# Designing a minibinder against arsenate reductase

The target is arsenate reductase from Alcaligenaceae: MSFQIVGLKRCSTCVKAKKWLEAQGYEVLMIDVREQVPSAEQLTTWAAALGWDKLINKASQTWRQLDDSAKVLNSEADHIALIQAHPSVMKRPLLIYPGGFKLGFSEASYQEFVT

The starting binder is: SEEERRRYEEIGKRLFEILKSLPAEEDEEVLRILAELTDRAFKAGEQHLSAMLHKLFLSFKRFVRRRRQ

Structure prediction before any mutation:
């Protein structure tokens, strides 16, 4: 079974999630958001499942370094524009698997994938 | 669509009842087939089908674990 992790290829938590799933026997594709910026359609799909407030990491250094004007998020278009301009603001890892989506990594949250 | 999602959910419930009625000797083959179908649906971008098949796979895996007590 093949899974996808959206995040940053050098992020230690993203690498840990990928390796953990591979140890369970899953085939995992890493997608680096700076190399492959998410499309508006992808972001809309993820936000419908997870919520914009969960998808944007307001605790991140990327968020804290934004101009105040960039932090004004009144519409879906504002959220999309922010993430596409500053992909590192997106919470990671985002797991895409046949059953849907998960944000963040812990062995507890990934327990359903234990073989 | 929401209508498509609900249709697949109902199909999955019916399939699960059928799969539970199969002899225990078939458990590993059923799990193998469900895993392969789930992967094919996922790679083909069949969102609602892959979600239904994945749920079915996990449900059957739990069922197999319980009967192996």
């Amino acid at each position: 079974m093949s899974f996808q992790i959206v995040g940053l290829k050098r992020c230690s938590t993203c690498v840990k999630a990928k390796k953990w799933l591979e140890a369970q026997g899953y085939e995992v594709l890493m997608i680096d958001v700076r190399e492959q910026v998410p499309s508006a359609e992808q972001l809309t799909t993820w936000a419908a499942a997870l919520g914009w407030d969960k998808l944007i990491n307001k605790a991140s250094q990327t968020w804290r370094q934004l101009d105040d004007s960039a932090k004004v998020l009144n519409s879906e278009a504002d959220h999309i524009a922010l993430i596409q301009a500053h992909p590192s603001v997106m919470k990671r890892p985002l797991l895409i698997y046949p059953g849907g989506f998960k944000l963040g990594f812990s062995e507890a949250s990934y327990q359903e994938f234990v073989t | 669509s929401e209508e498509e999602r609900r249709r697949y959910e109902e199909i999955g419930k019916r399939l699960f009842e059928i799969l539970k009625s199969l002899p225990a000797e078939e458990d590993e083959e059923v799990l193998r087939i469900l895993a392969e179908l789930t992967d094919r649906a996922f790679k083909a971008g069949e969102q609602h089908l892959s979600a239904m098949l994945h749920k079915l796979f996990l449900s059957f895996k739990r069922f197999v674990r319980r009967r192996r007590q």

All structures and shifts in binding described here are computed predictions, and none has been checked by experiment.

1. What does Arg65Phe do in the binder's third helix, where the arginine has no lasting contact with the target? Predicted affinity stays about level, so the starting design remains the reference, the best design so far. The phenylalanine finds no steady partner either, which probably explains why trading a charge for a ring matters so little.

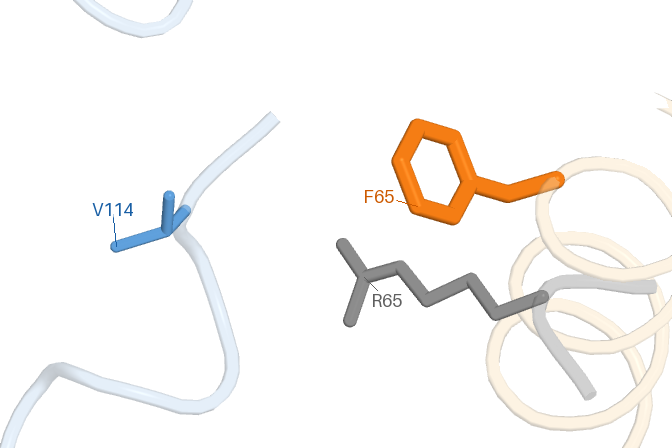
Arg65Phe near target Val114, with the old side chain in gray, the new one in orange and the target in blue. Here and below, any dashes link polar atoms that lie close in one sampled model; a bond that most other predictions lack is treated as absent in the text.

2. Binder Phe42, in the second helix, rests against target Ile96, Tyr97 and Pro98, so how does Phe42Tyr fare? Predicted affinity falls, and the reference stands. The variant has no reliably modelled position on the target. One possible reason is that the added hydroxyl, fixed at the tip of a rigid ring, finds neither room nor a hydrogen-bond partner.

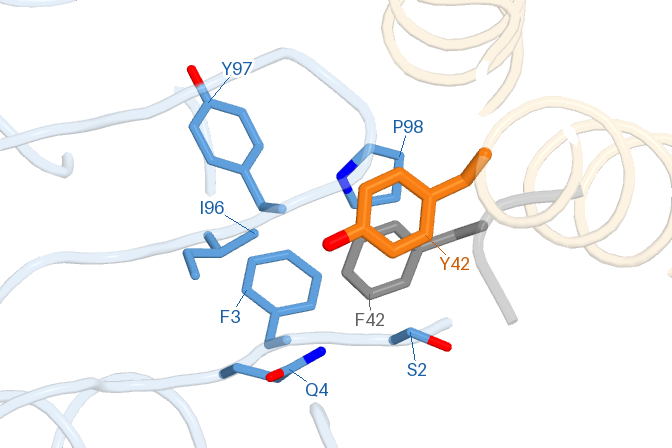
Phe42Tyr with target Ser2, Phe3, Gln4, Ile96, Tyr97 and Pro98.

3. What follows from Ala51Gln, at a third-helix residue whose backbone hydrogen-bonds to the backbone of target Pro98? There is little change in predicted affinity, and the replacement is not kept. Gln51 makes the same bond, as might be expected of a contact that uses no side-chain atoms.

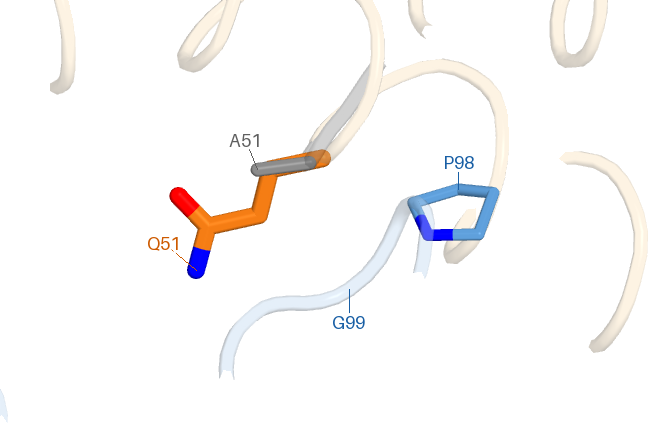
Ala51Gln beside target Pro98 and Gly99.

4. Next door, binder Ser50 lies against target Pro98 and hydrogen-bonds to its backbone, so what is the effect of Ser50Glu? Predicted affinity falls, and serine stays. No trustworthy model of the complex emerges. Glutamate is longer and, when charged, cannot donate a hydrogen bond as a hydroxyl can, so it may be a poor match for this stretch of backbone.

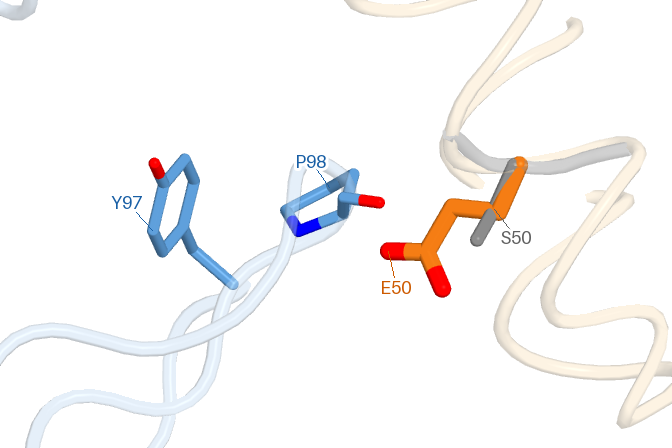
Ser50Glu, overlaid on the reference pose, with target Tyr97 and Pro98.

5. How does the binder respond to Lys61Phe, where the third-helix lysine only grazes target Val114 and Thr115? The replacement lowers predicted affinity and is dropped. Its contacts are uncertain, but a flexible, positive side chain plausibly suits the end of the target chain better than a stiff, nonpolar ring.

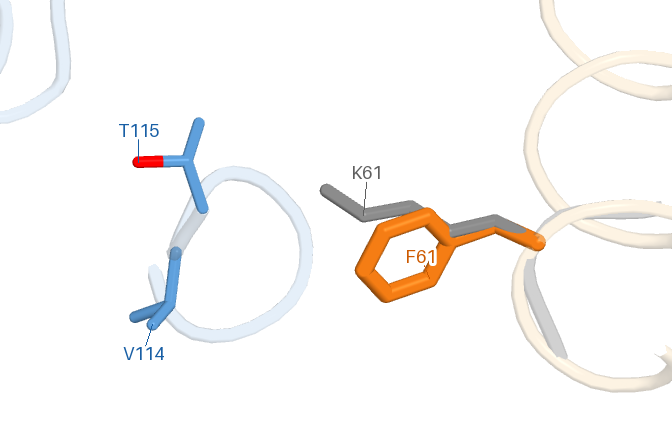
Lys61Phe, overlaid on the reference pose, with target Val114 and Thr115.

6. What if Ala51Glu puts a charge on the binder residue that shares a backbone hydrogen bond with target Pro98? Predicted affinity holds roughly steady, and the reference keeps alanine. Glu51 preserves the bond and also touches target Gly99, to no evident benefit. As with glutamine, the backbone seems to be what counts.

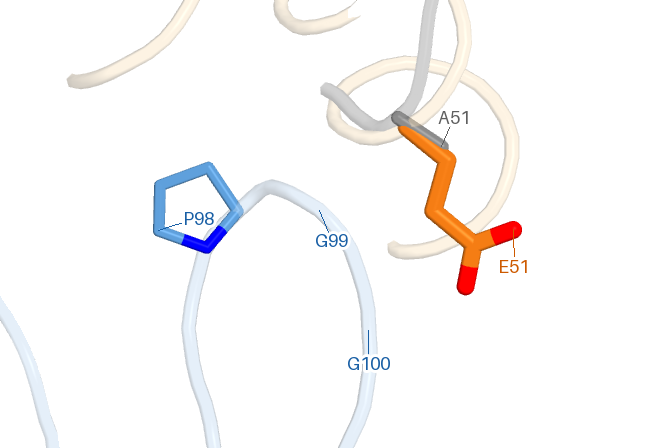
Ala51Glu alongside target Pro98, Gly99 and Gly100.

7. Thr38, in the binder's second helix, nestles against target Met1 and Pro98, so what comes of Thr38Leu? Predicted affinity falls, leaving the reference as it is. The variant cannot be placed on the target with confidence. Although both neighbours have nonpolar side chains, leucine may be too large for the space that threonine fills.

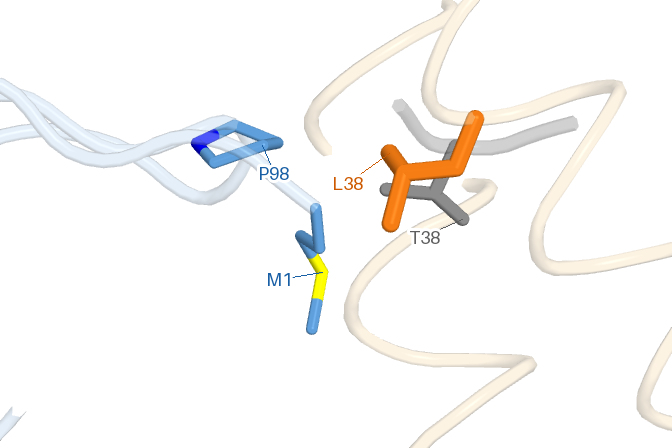
Thr38Leu with target Met1 and Pro98.

8. What happens with Leu58Lys, at a third-helix position that just brushes target Glu112? Predicted affinity rises, and this design becomes the reference. Lys58 forms a salt bridge with Glu112 and a hydrogen bond to its backbone. The gain likely comes from giving an acidic residue on a target helix a positive partner, which leucine cannot supply.

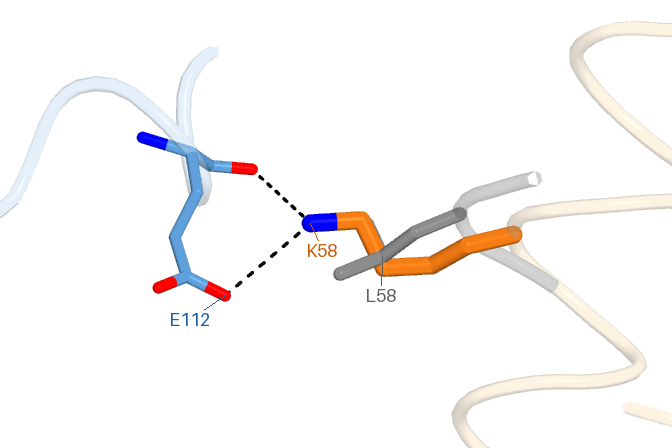
Leu58Lys next to target Glu112.

9. How do Gln47Tyr and Ala51Ser work together in the third helix, where Gln47 skims target Thr45 and Phe101 and Ala51 bonds to the backbone of target Pro98? The pair brings a fall in predicted affinity, and neither is carried forward. With no dependable structure, the contacts offer no explanation. The earlier tolerance at position 51 casts suspicion on the tyrosine, but this step cannot separate the two.

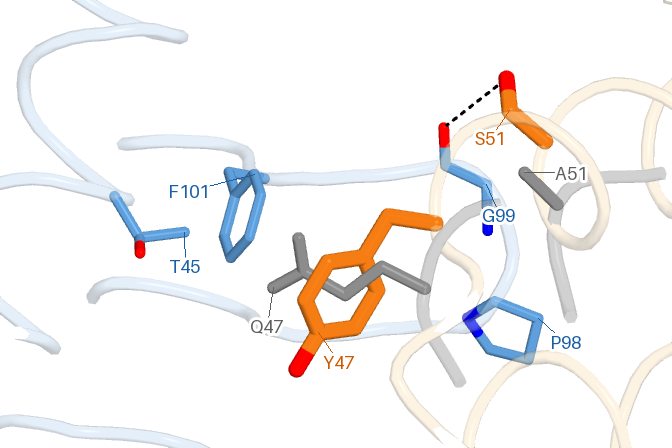
Gln47Tyr and Ala51Ser with target Thr45, Pro98, Gly99 and Phe101.

10. Binder His54, in the third helix, sits against the target loop of Tyr97, Pro98 and Gly99, so what does His54Phe change? Predicted affinity rises sharply, and the variant is the new reference. Phe54 still meets Tyr97 and Pro98, leaves Gly99, and reaches target Met1, Phe3 and Phe113. Elsewhere, binder Asp39 gains contact with Met1 and binder Phe42 loses contact with target Ser2. The ring's partners form a largely hydrophobic cluster, which probably accepts a nonpolar ring far more readily than a polar imidazole.

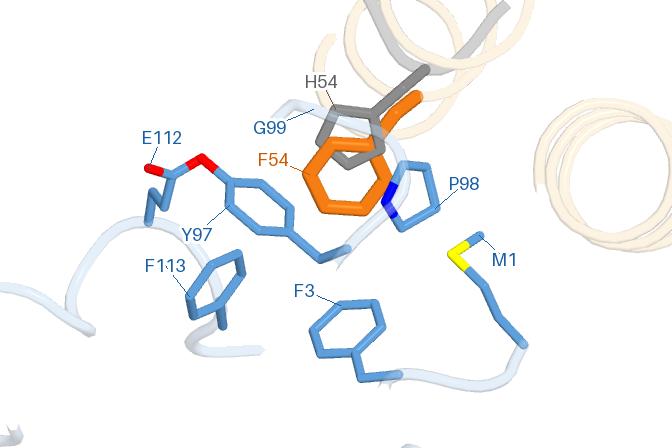
His54Phe among target Met1, Phe3, Tyr97, Pro98, Gly99 and Phe113.

11. What results from Phe42Gln with Lys55Asp, given that binder Phe42 touches target Ile96, Tyr97 and Pro98 while Lys55, in the third helix, has no stable partner on the target? Predicted affinity rises, and both replacements join the reference. Gln42 lies against target Ser2 and Pro98 and hydrogen-bonds to the Ser2 backbone. Binder Asp39 exchanges its bonds to Ser2 for one to the backbone of target Met1. Binder Ala51 now touches target Gly99 and binder Phe54 reaches target Tyr26, while binder Ser50 keeps only its hydrogen bond to Pro98. Asp55 sits near the like-charged target Glu112, so the reworked contacts around Gln42 seem the likelier source of the gain, though neither replacement is tested alone.

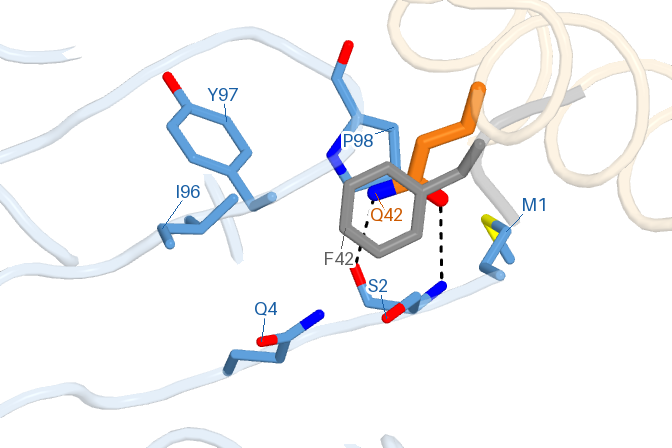
Phe42Gln with target Met1, Ser2, Ile96, Tyr97 and Pro98.

12. With binder Gln42 bonded to the target Ser2 backbone, and binder Lys58 paired with target Glu112 and touching Thr115, what do Gln42Glu and Lys58Tyr bring? Predicted affinity falls steeply, and both are discarded. The bound arrangement is too uncertain to read. Glutamate lacks the amide's hydrogen-bond donor and tyrosine cannot make a salt bridge, so either loss, or both, could be responsible.

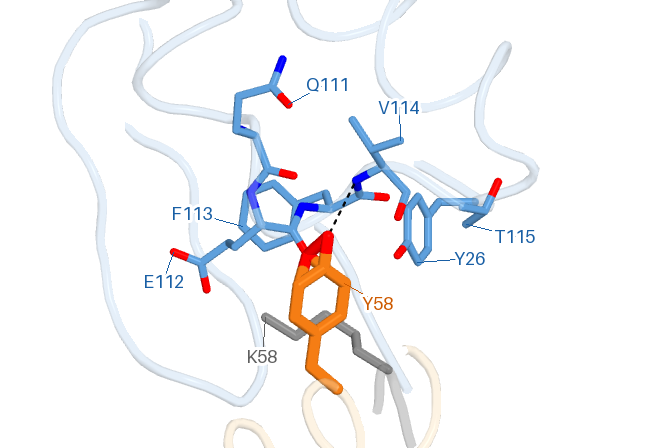
Lys58Tyr with target Tyr26 and the stretch from Gln111 to Thr115.

13. Binder Arg65 by now leans on target Thr115 and hydrogen-bonds to its backbone, so how does Arg65Tyr turn out? Predicted affinity falls, and arginine is retained. Tyr65 makes no lasting contact, and binder Lys58 also slips away from Thr115. An aromatic ring is harmless here in step 1, presumably because arginine in that design has no contact to lose.

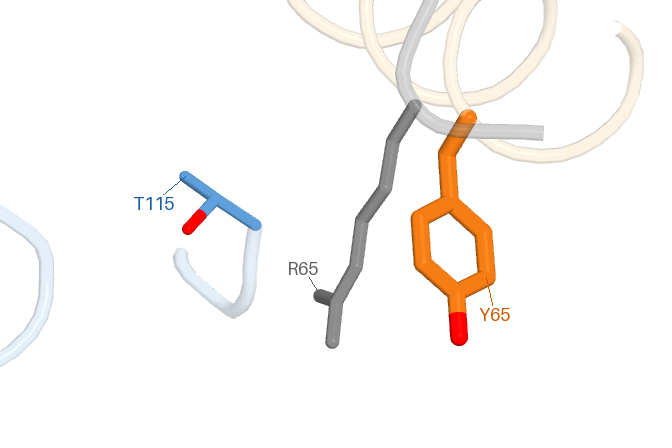
Arg65Tyr near target Thr115.

14. What about Phe60Tyr, at a third-helix residue with no persistent contact with the target? Predicted affinity is essentially unchanged, and the reference keeps phenylalanine. Tyr60 also stays clear of the target, so its hydroxyl apparently has nothing there to help or hinder.

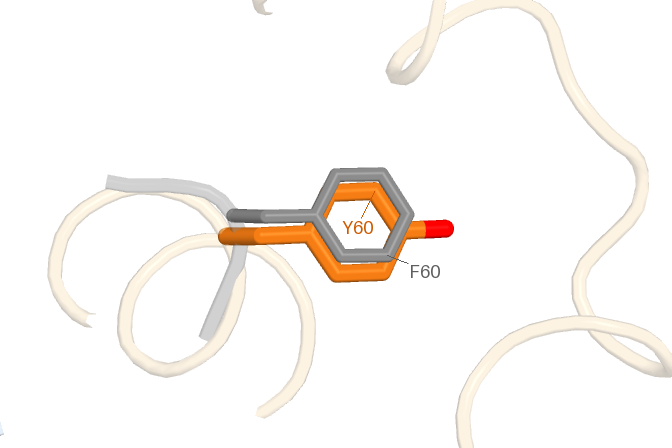
Phe60Tyr, with no target residue close enough to be drawn.

15. Binder Phe54 is now surrounded by target Met1, Phe3, Tyr26, Tyr97, Pro98 and Phe113, so what does restoring the original residue with Phe54His do? A large fall in predicted affinity follows, and phenylalanine stays. The variant settles into no convincing complex. The result mirrors step 10 and supports the idea that this cluster prefers a nonpolar ring.

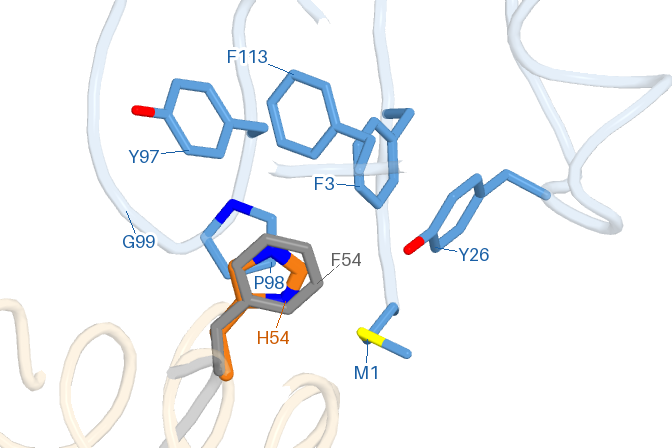
Phe54His among target Met1, Phe3, Tyr26, Tyr97, Pro98 and Phe113.

16. How does the same target cluster receive Phe54Tyr, which keeps the binder's six-membered ring and adds a hydroxyl? Predicted affinity falls heavily, and the reference is unchanged. Tyr54 touches target Met1, Tyr97, Pro98 and Gly99 but loses Phe3, Tyr26 and Phe113. Binder Asp39 no longer rests on Met1, nor binder Lys58 on target Thr115. Binder Gln47 reaches target Phe101, Lys58 bonds to the target Glu112 backbone and binder Asp55 is no longer close to Glu112, yet these shifts do not compensate. The hydroxyl is probably too costly to bury or too bulky to fit, leaving the ring against the loop much as histidine sits before step 10.

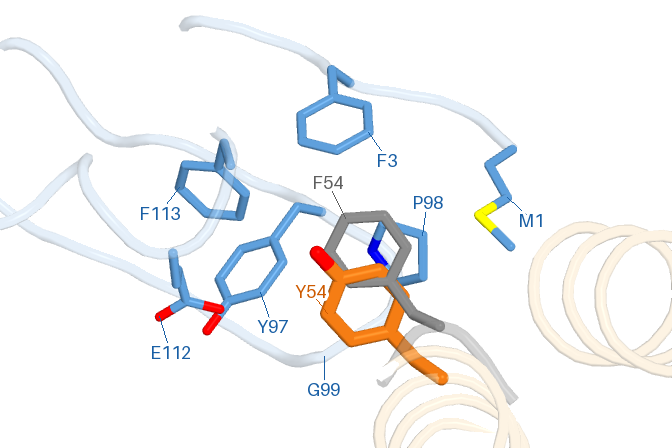
Phe54Tyr among target Met1, Phe3, Tyr97, Pro98, Gly99 and Phe113.

The best design overall is the reference from step 11, carrying Phe42Gln, His54Phe, Lys55Asp and Leu58Lys. Its predicted affinity is far above that of the start, and its interface is modelled with confidence.

Its sequence is: SEEERRRYEEIGKRLFEILKSLPAEEDEEVLRILAELTDRAQKAGEQHLSAMLFDLFKSFKRFVRRRRQ

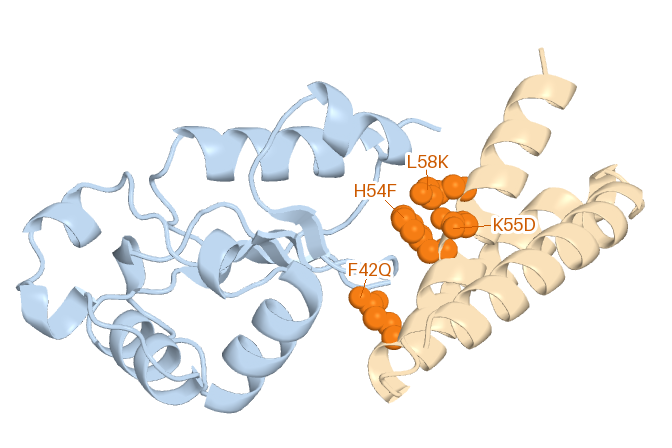
The whole final complex, with the target in pale blue, the binder in pale orange and the side chains that differ from the start as orange spheres.

Against this target, the predictions favor above all a phenylalanine at binder position 54, set among target Met1, Phe3, Tyr26, Tyr97, Pro98 and Phe113. Toward the target's C-terminus, they favor long, positive side chains on the binder: Lys58 pairs with Glu112, Lys61 and Arg65 meet Thr115, and Arg62, never varied, bonds to the backbones of Glu112 and Val114. Around the target's N-terminus and Pro98, they favor a compact Thr38 and Ser50, along with hydrogen bonds to the target backbone from binder Asp39, Gln42, Ser50 and Ala51. Gln42 is supported only in combination with Asp55.

Position 51 tolerates glutamine or glutamate, and position 60 tolerates tyrosine. The predictions argue against histidine or tyrosine at 54, tyrosine at 42, leucine at 38, glutamate at 50, and aromatic rings in place of the basic residues that reach the end of the target chain.